# Edits to a nanobody against a Spirochaetota Smr domain-containing protein

The target was an Smr domain-containing protein from a Spirochaetota bacterium, and the sequence used may represent one domain of it.

Target sequence: MIKGNTDNSDEYIIIELSDTIDLHCFHPKDIKGILDEFLDNALTKRYKKVEIIHGKGKSVNKSIVHNYLKQDPRIINFFDKPGNWGTTVVILKNGE

The binder was a nanobody (VHH) with this starting sequence: QVQLQESGGGLVQPGGSLRLSCAASGSDFSLYNVGWYRQVPGKERELVATITSRGFTVFADSARGRFTISRGNAKNTVYLQMNNLKPEDTAVYYCWSVRTGYNEPATWGQGTQVTVSS

Predicted structure:
């Protein structure tokens, strides 16, 4: 990696970065606002994918997350993470 | 397994500042989502602020603009800077953490009292 006139740019390696937020400890009434901010930040940072931990099964938090994602124009798709960890994978509409 | 040690609570006058610290041992804290809840006796715990392993931050409306949360990964510590404190901020403040990518219960600290009073 070269540190000439592009030092910080060359060290800013663009890989498929992601983030994970755990919502299972948050009050259900706060989840929509947190999701909105989280997804906005992820789009600003050019993430293509994020993960949301909400708990397994038919938890109240999972329902709120999925209902929110169904209507959010910022995402392409979402699905349960393989392995059934109570986590939803979200594919972001990045670089439109 | 991570263990949490809180510090920085105390008595402060309205308008004052406090900095809470949550130091972790036993694991690399940079892999954890970390945050602060507070509880007034007789009420539910409420979110104050959280920071993900990648630096995304969330603040309660009551804290937005007055509080900041930051991560000192080299010191394995998360900080809550509380400015312009009000009597309504009086509560026990709890640090909590949860490992990124795992569906495990959060780890909680024992709490530190913050009292805002003349």

The site on the target combined strand residues (D19 to D22, I53), a loop (H24 to H27) and helical residues (K29, D30, I34, E37, F38, N41). Numbering is sequential along each chain and follows no antibody scheme. All structures and binding effects described here were computed, and none was measured in an experiment.

Each variant was made from the best design so far, called the template, and compared with it. Edited positions always belong to the binder.

## V98F and N103D

In CDR3, V98 rested against target D22, while N103 only grazed target G55, K56 and W85. With both edits, predicted affinity was much higher, and the variant became the template.

F98 spanned target D22, H24, C25 and F26, whereas D103 had no stable partner. Among other shifts, binder R54 gained a salt bridge to target D19. The larger ring probably covered loop surface that valine could not reach, although this variant did not separate the edits.

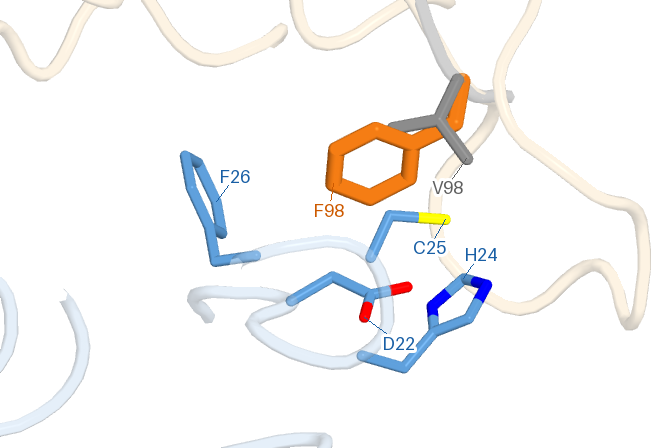
V98F by target D22, H24, C25 and F26, with the old binder laid onto the new pose (old side chain gray, new one orange, target residues blue). Only one of the repeated predictions is pictured each time, with dashes for its possible hydrogen bonds; only those that persist from model to model count as bonds in the text.

## R54N and V58S

In CDR2, R54 lay against target D19 and T20, forming a salt bridge with D19, and V58 touched target I34 and E37. The pair raised predicted affinity, and both edits were carried forward.

N54 hydrogen-bonded to target D19 and the T20 backbone. S58 stayed against target E37, and the backbone of binder F59 gained a hydrogen bond to that glutamate, while some CDR3 contacts were lost. A small serine may have eased this backbone approach, but neither edit was tested alone.

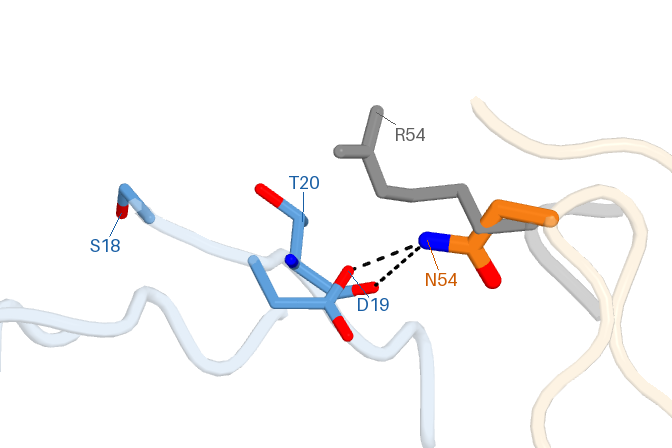
R54N beside target S18, D19 and T20.

## F98V

This edit returned F98, which covered target D22, H24, C25 and F26, to valine. Predicted affinity was far lower, and the template kept F98.

The binder could no longer be placed reliably on the target. The reversal isolated position 98 and supported the inference that the ring's broad contact with the loop anchored the complex.

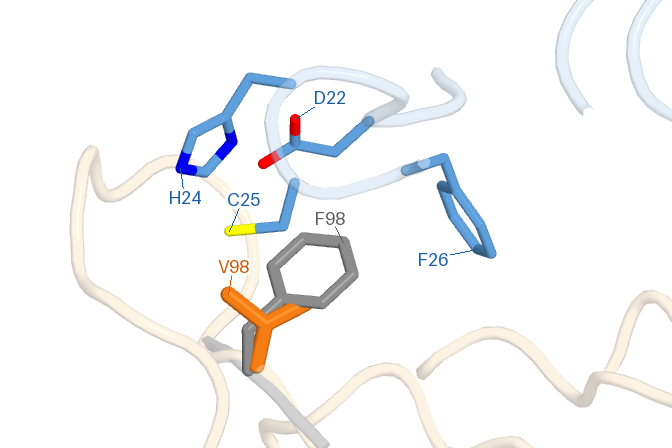
F98V laid onto the template's pose, with target D22, H24, C25 and F26.

## S58V and D103F

S58 in CDR2 touched target E37, and D103 in CDR3 had no lasting contact. The variant had lower predicted affinity and was set aside.

V58 met target I34, F103 reached target H24, I53 and G55, and the CDR3 backbone gained hydrogen bonds. However, the bonds from binder F59 to target E37 and from binder T100 to target D22 disappeared. These losses may have outweighed the added contacts.

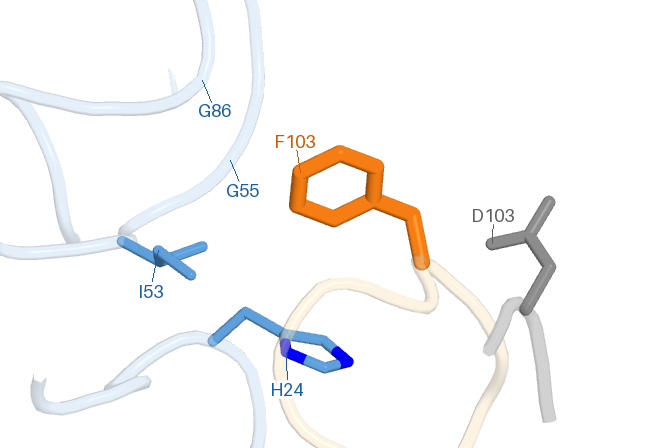
D103F with target H24, I53, G55 and G86.

## Y102R

Arginine replaced Y102, a CDR3 residue that only brushed target H24. Predicted affinity was essentially unchanged, and the template stood.

R102 made similarly slight contact with H24, suggesting that the new charge found no useful partner.

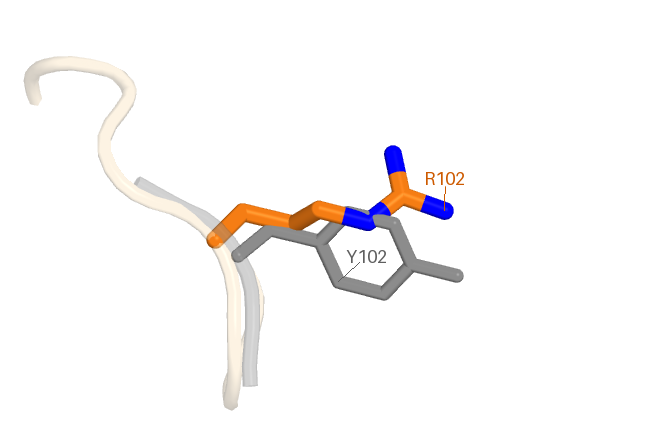
Y102R, with no target residue near enough to be drawn.

## F56R

F56 in CDR2 sat among target I21, E37, F38 and N41, between strand and helix. Changing it to arginine lowered predicted affinity sharply, and the edit was dropped.

No dependable binding geometry emerged. Although acidic residues lay nearby, a flexible, charged side chain was probably a poor substitute for a nonpolar ring against target I21 and F38.

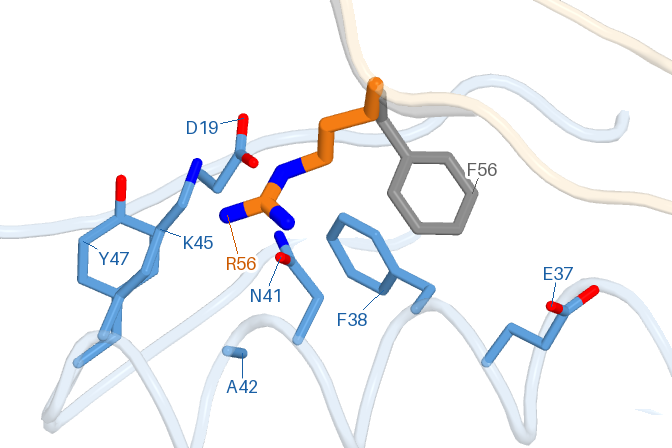
F56R overlaid on the template's pose, with target D19, E37, F38, N41, A42, K45 and Y47.

## N54D and F98T

N54 hydrogen-bonded to target D19 and the T20 backbone, while F98 lay across target D22 and the adjoining loop. Predicted affinity fell steeply, and neither edit was kept.

The complex was too uncertain for contacts to be assigned. Threonine is about the size of valine, so losing the ring could have sufficed. Aspartate might also have repelled target D19, but that effect was not isolated.

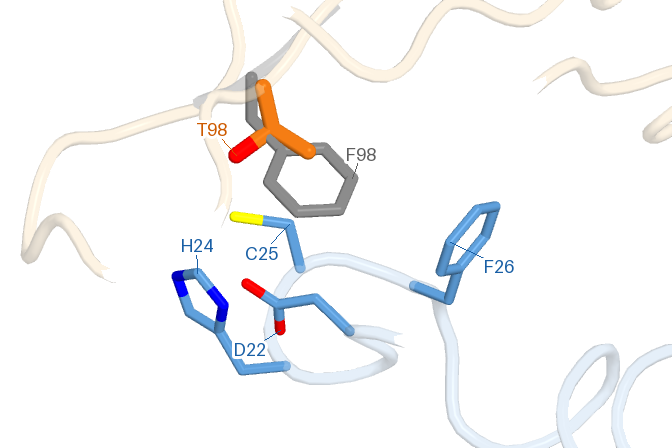
F98T placed on the template's pose, near target D22, H24, C25 and F26.

## Y102S

Y102, in marginal contact with target H24, was shortened to serine. The result was a much lower predicted affinity, so tyrosine stayed.

S102 still skimmed H24, but the binder shifted. Its E44 lost a salt bridge to target K29, and its L47 and T52 parted from target F26 and I21, respectively. The local contacts did not explain this shift; a large side chain here may have supported the shape of CDR3.

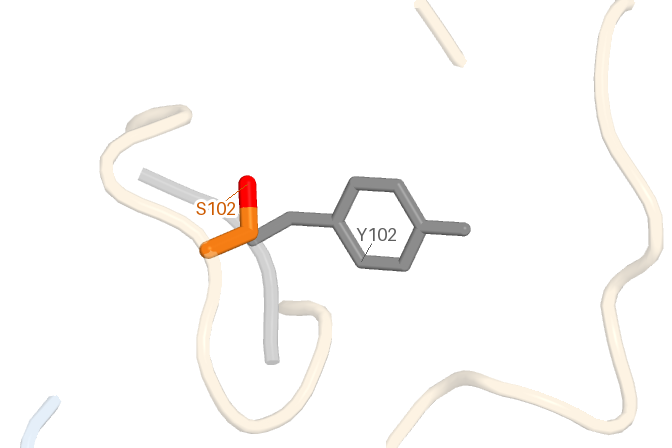
Y102S, with no target residue within drawing distance.

## F56Y and F59M

In CDR2, F56 contacted target I21, E37, F38 and N41, and F59 bonded to target E37 through its backbone. This variant was discarded because its predicted affinity was far lower.

Its position on the target was unresolved. Tyrosine's hydroxyl may have been hard to accommodate in a snug, partly nonpolar site, though a contribution from F59M could not be excluded.

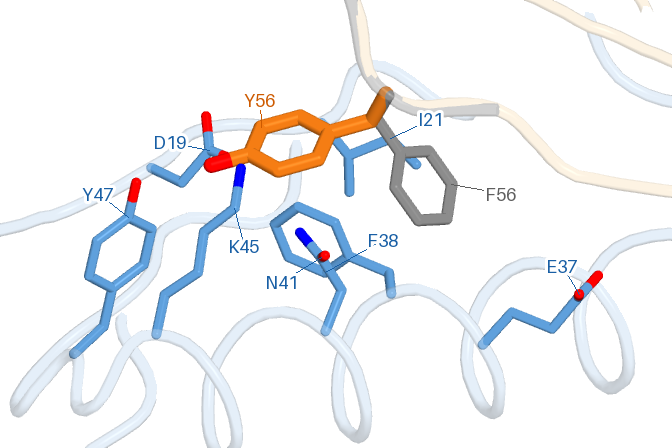
F56Y superimposed on the template's pose, with target D19, I21, E37, F38, N41, K45 and Y47.

## S58V and F98L

Valine replaced S58, which lay beside target E37, and leucine replaced F98 over target D22, H24, C25 and F26. Together they gave much lower predicted affinity and were not retained.

No trustworthy model of the complex resulted. Leucine is hydrophobic but lacks a flat face, so the loop may have required an aromatic shape. S58V could also have contributed.

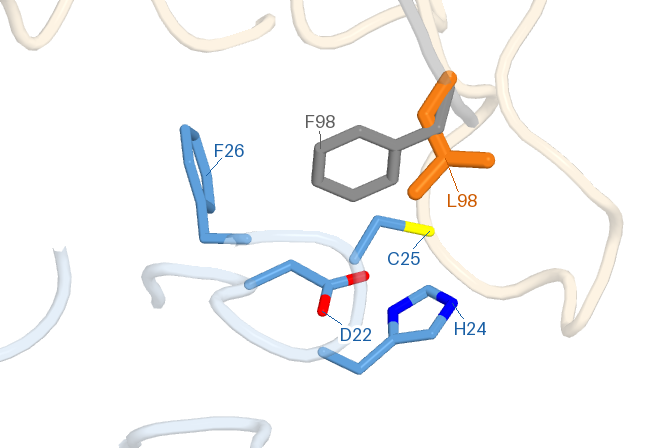
F98L laid onto the template's pose, beside target D22, H24, C25 and F26.

## Y102F and A106P

These CDR3 positions made only glancing contacts, Y102 with target H24 and A106 with target C25. Predicted affinity stayed about level, leaving the template as it was.

F102 remained at the fringe of H24, and P106 settled against C25 without evident benefit. The tyrosine hydroxyl appeared dispensable, unless the edits offset each other.

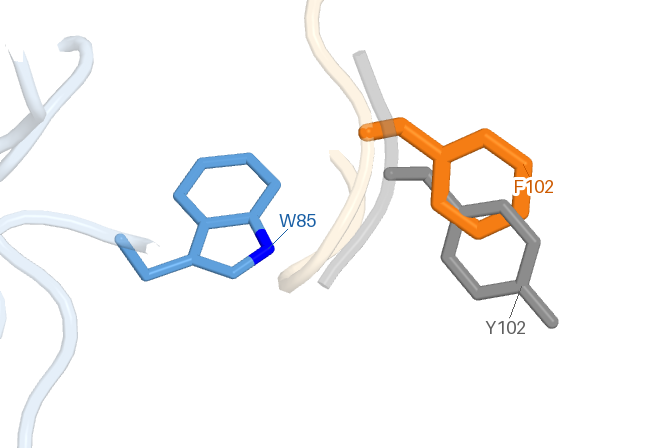
Y102F with target W85.

## S58V and Y102L

In the template, S58 leaned on target E37 and Y102 scarcely reached target H24. Predicted affinity was lower after these edits, and both were left behind.

V58 contacted target I34, and the L102 backbone bonded to target H24. Other hydrogen bonds formed too, but those from binder N54, F59 and T100 to target T20, E37 and D22, respectively, were lost. Valine again coincided with loss of the F59 bond, making it a plausible but unproven cause.

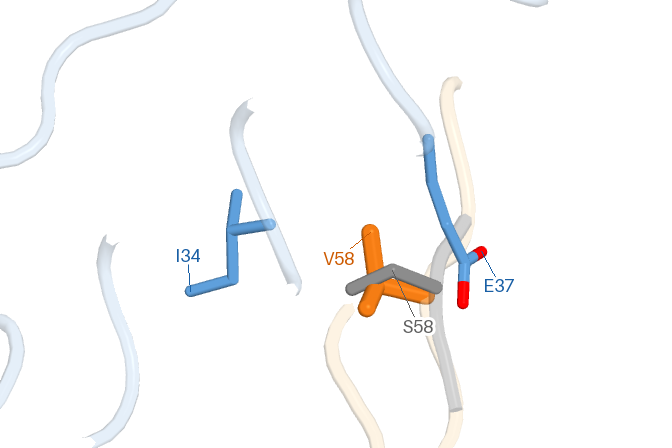
S58V beside target I34 and E37.

## N54A and S58H

N54 offered hydrogen bonds to target D19 and the T20 backbone, and S58 touched target E37. Alanine and histidine in their places made little difference to predicted affinity and were not adopted.

A54 hardly reached D19, while H58 lay against target G33 and I34 and hydrogen-bonded to E37. Gains on the helix may have balanced losses on the strand, or both may have mattered little.

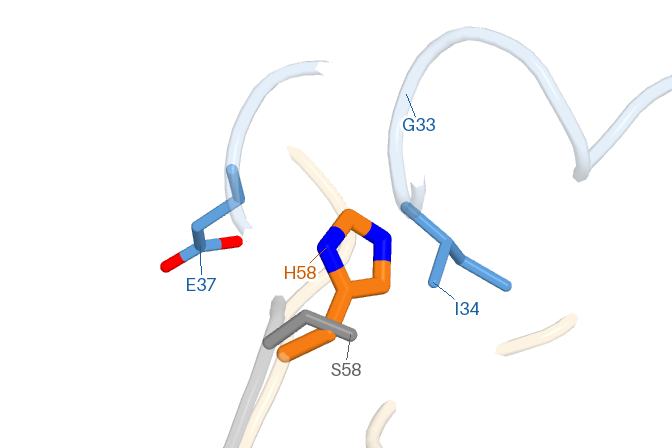
S58H with target G33, I34 and E37.

## S58N and P105A

S58 contacted target E37, whereas P105 in CDR3 had no consistent target partner. The variant came out lower in predicted affinity, and the template was retained.

N58 touched target I34 and E37 and hydrogen-bonded to the latter, while A105 remained unengaged. These contacts did not account for the decline. Removing proline may have loosened CDR3, but that edit was not examined alone.

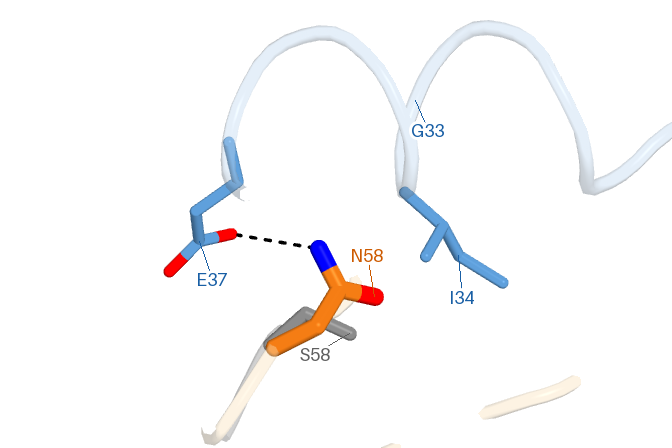
S58N near target G33, I34 and E37.

## F56V and Y102M

F56 nestled against target I21, E37, F38 and N41, while Y102 lightly met target H24. A large drop in predicted affinity ruled out the pair.

The binder adopted no well-defined placement. Valine was probably too short to bridge strand and helix as F56 had, although the effect of M102 remained unknown.

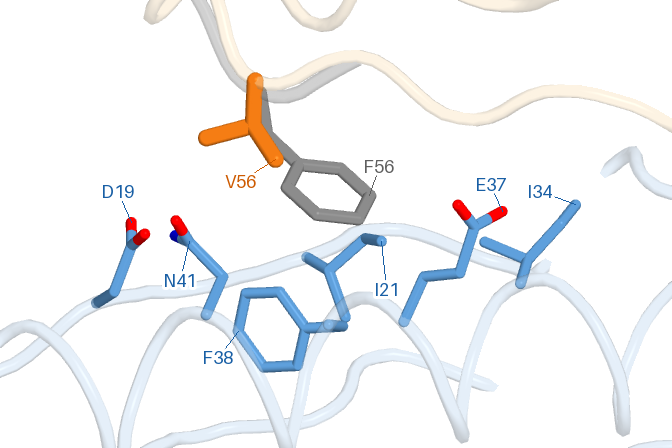
F56V overlaid on the template's pose, with target D19, I21, I34, E37, F38 and N41.

## F56V and F59Y

Valine again replaced F56 between target I21 and the helix, now with tyrosine replacing F59, whose backbone bonded to target E37. Predicted affinity was far below that of the template, which was kept.

New contacts could not be read with confidence. Tyrosine can make the same backbone bond as phenylalanine, so the recurring F56V was the likelier cause.

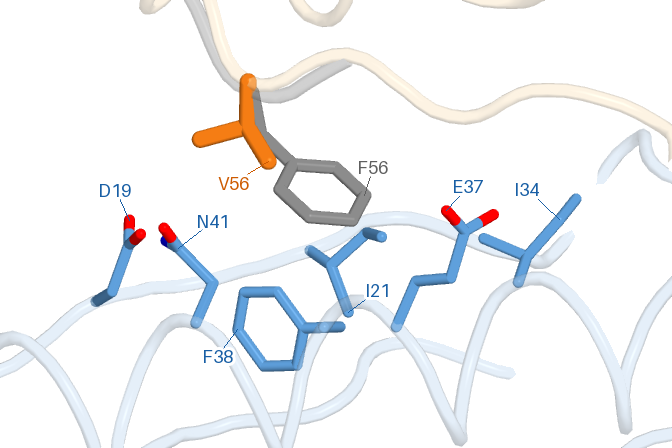
F56V placed on the template's pose, among target D19, I21, I34, E37, F38 and N41.

## N54L and F56Y

N54 bonded to target D19 and T20, close to where F56 met target I21, E37, F38 and N41. These edits left predicted affinity much lower and were rejected.

The modelled arrangement was unreliable. Leucine cannot form side-chain hydrogen bonds, but neither can alanine, which had been tolerated alongside S58H. This pointed tentatively to F56Y.

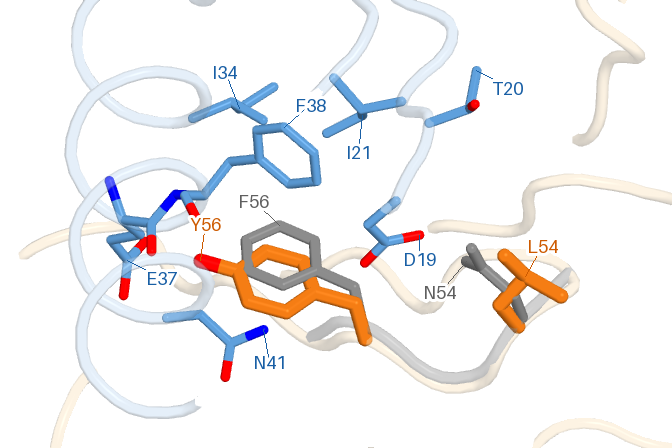
F56Y and N54L laid onto the template's pose, with target D19, T20, I21, I34, E37, F38 and N41.

## F59H

F59, which engaged target E37 through its backbone, became histidine. There was no appreciable change in predicted affinity, and the template kept F59.

H59 preserved the bond, and binder S58 now hydrogen-bonded to E37 as well. The tolerance probably reflected an interaction made by the main chain, which both residues share.

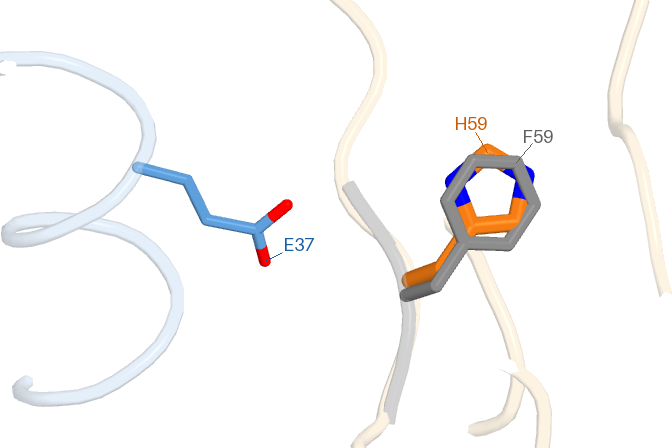
F59H beside target E37.

## T52F

T52 in CDR2, which rested on target I21, was enlarged to phenylalanine. Predicted affinity was higher, and this variant became the template.

F52 kept the I21 contact and extended to target F26 and I34. Binder S58 hydrogen-bonded to target E37, and the backbones of binder G101 and Y102 bonded to target D22 and H24, respectively, while binder T100 lost its bond to D22. The ring likely filled a hydrophobic space where strand, loop and helix met.

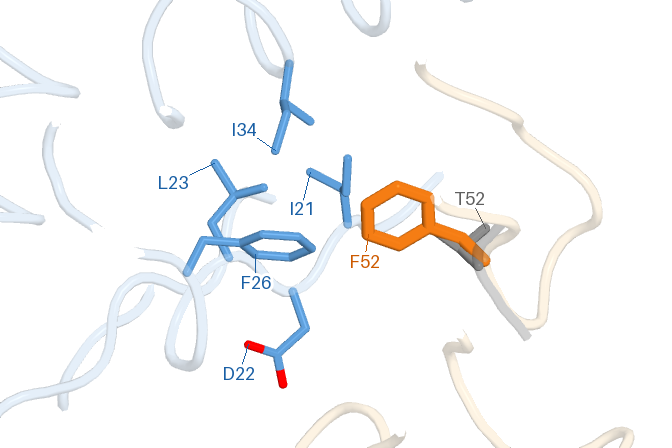
T52F with target I21, D22, L23, F26 and I34.

## The design with T52F, R54N, V58S, V98F and N103D

The best design overall carried these five edits. Its predicted affinity was far higher than that of the starting nanobody, and its interface was modelled with confidence.

Final sequence: QVQLQESGGGLVQPGGSLRLSCAASGSDFSLYNVGWYRQVPGKERELVATIFSNGFTSFADSARGRFTISRGNAKNTVYLQMNNLKPEDTAVYYCWSFRTGYDEPATWGQGTQVTVSS

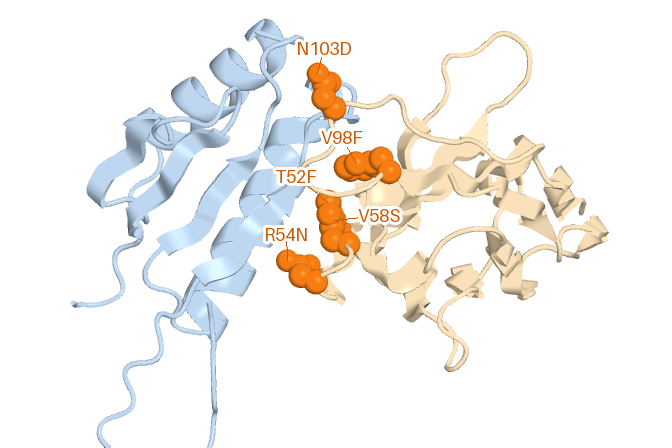
The whole final complex, with the target pale blue, the binder pale orange and side chains that differ from the start as orange spheres.

## What this target wants from a binder

The predictions favored phenylalanines at binder positions 52, 56 and 98. F98 covered target D22 and the H24 to F26 loop, F56 lay between target I21 and the helix, and F52 joined target I21, F26 and I34. Binder L47, T50 and W96 also surrounded target F26, though they were never edited.

Around this core, the favored design placed polar groups: N54 by target D19 and T20, a small S58 and the F59 backbone by target E37, and the CDR3 backbone along target D22 and H24. The preferences at 54 and 58 were less certain because they came from paired edits, and A54 with H58 did about as well. Framework E44 and R64 supplied salt bridges to target K29 and E37. Position 102 appeared to need bulk, accepting tyrosine, phenylalanine or arginine.

The predictions argued against replacing F56 or F98, since every variant that did so fared far worse, even those with tyrosine at 56 or leucine at 98. They also disfavored serine at 102 and, less directly, valine at 58. Added contacts at the rim did not by themselves raise predicted affinity, and the clearest benefits came from aromatic rings that reached target F26 and the residues around it.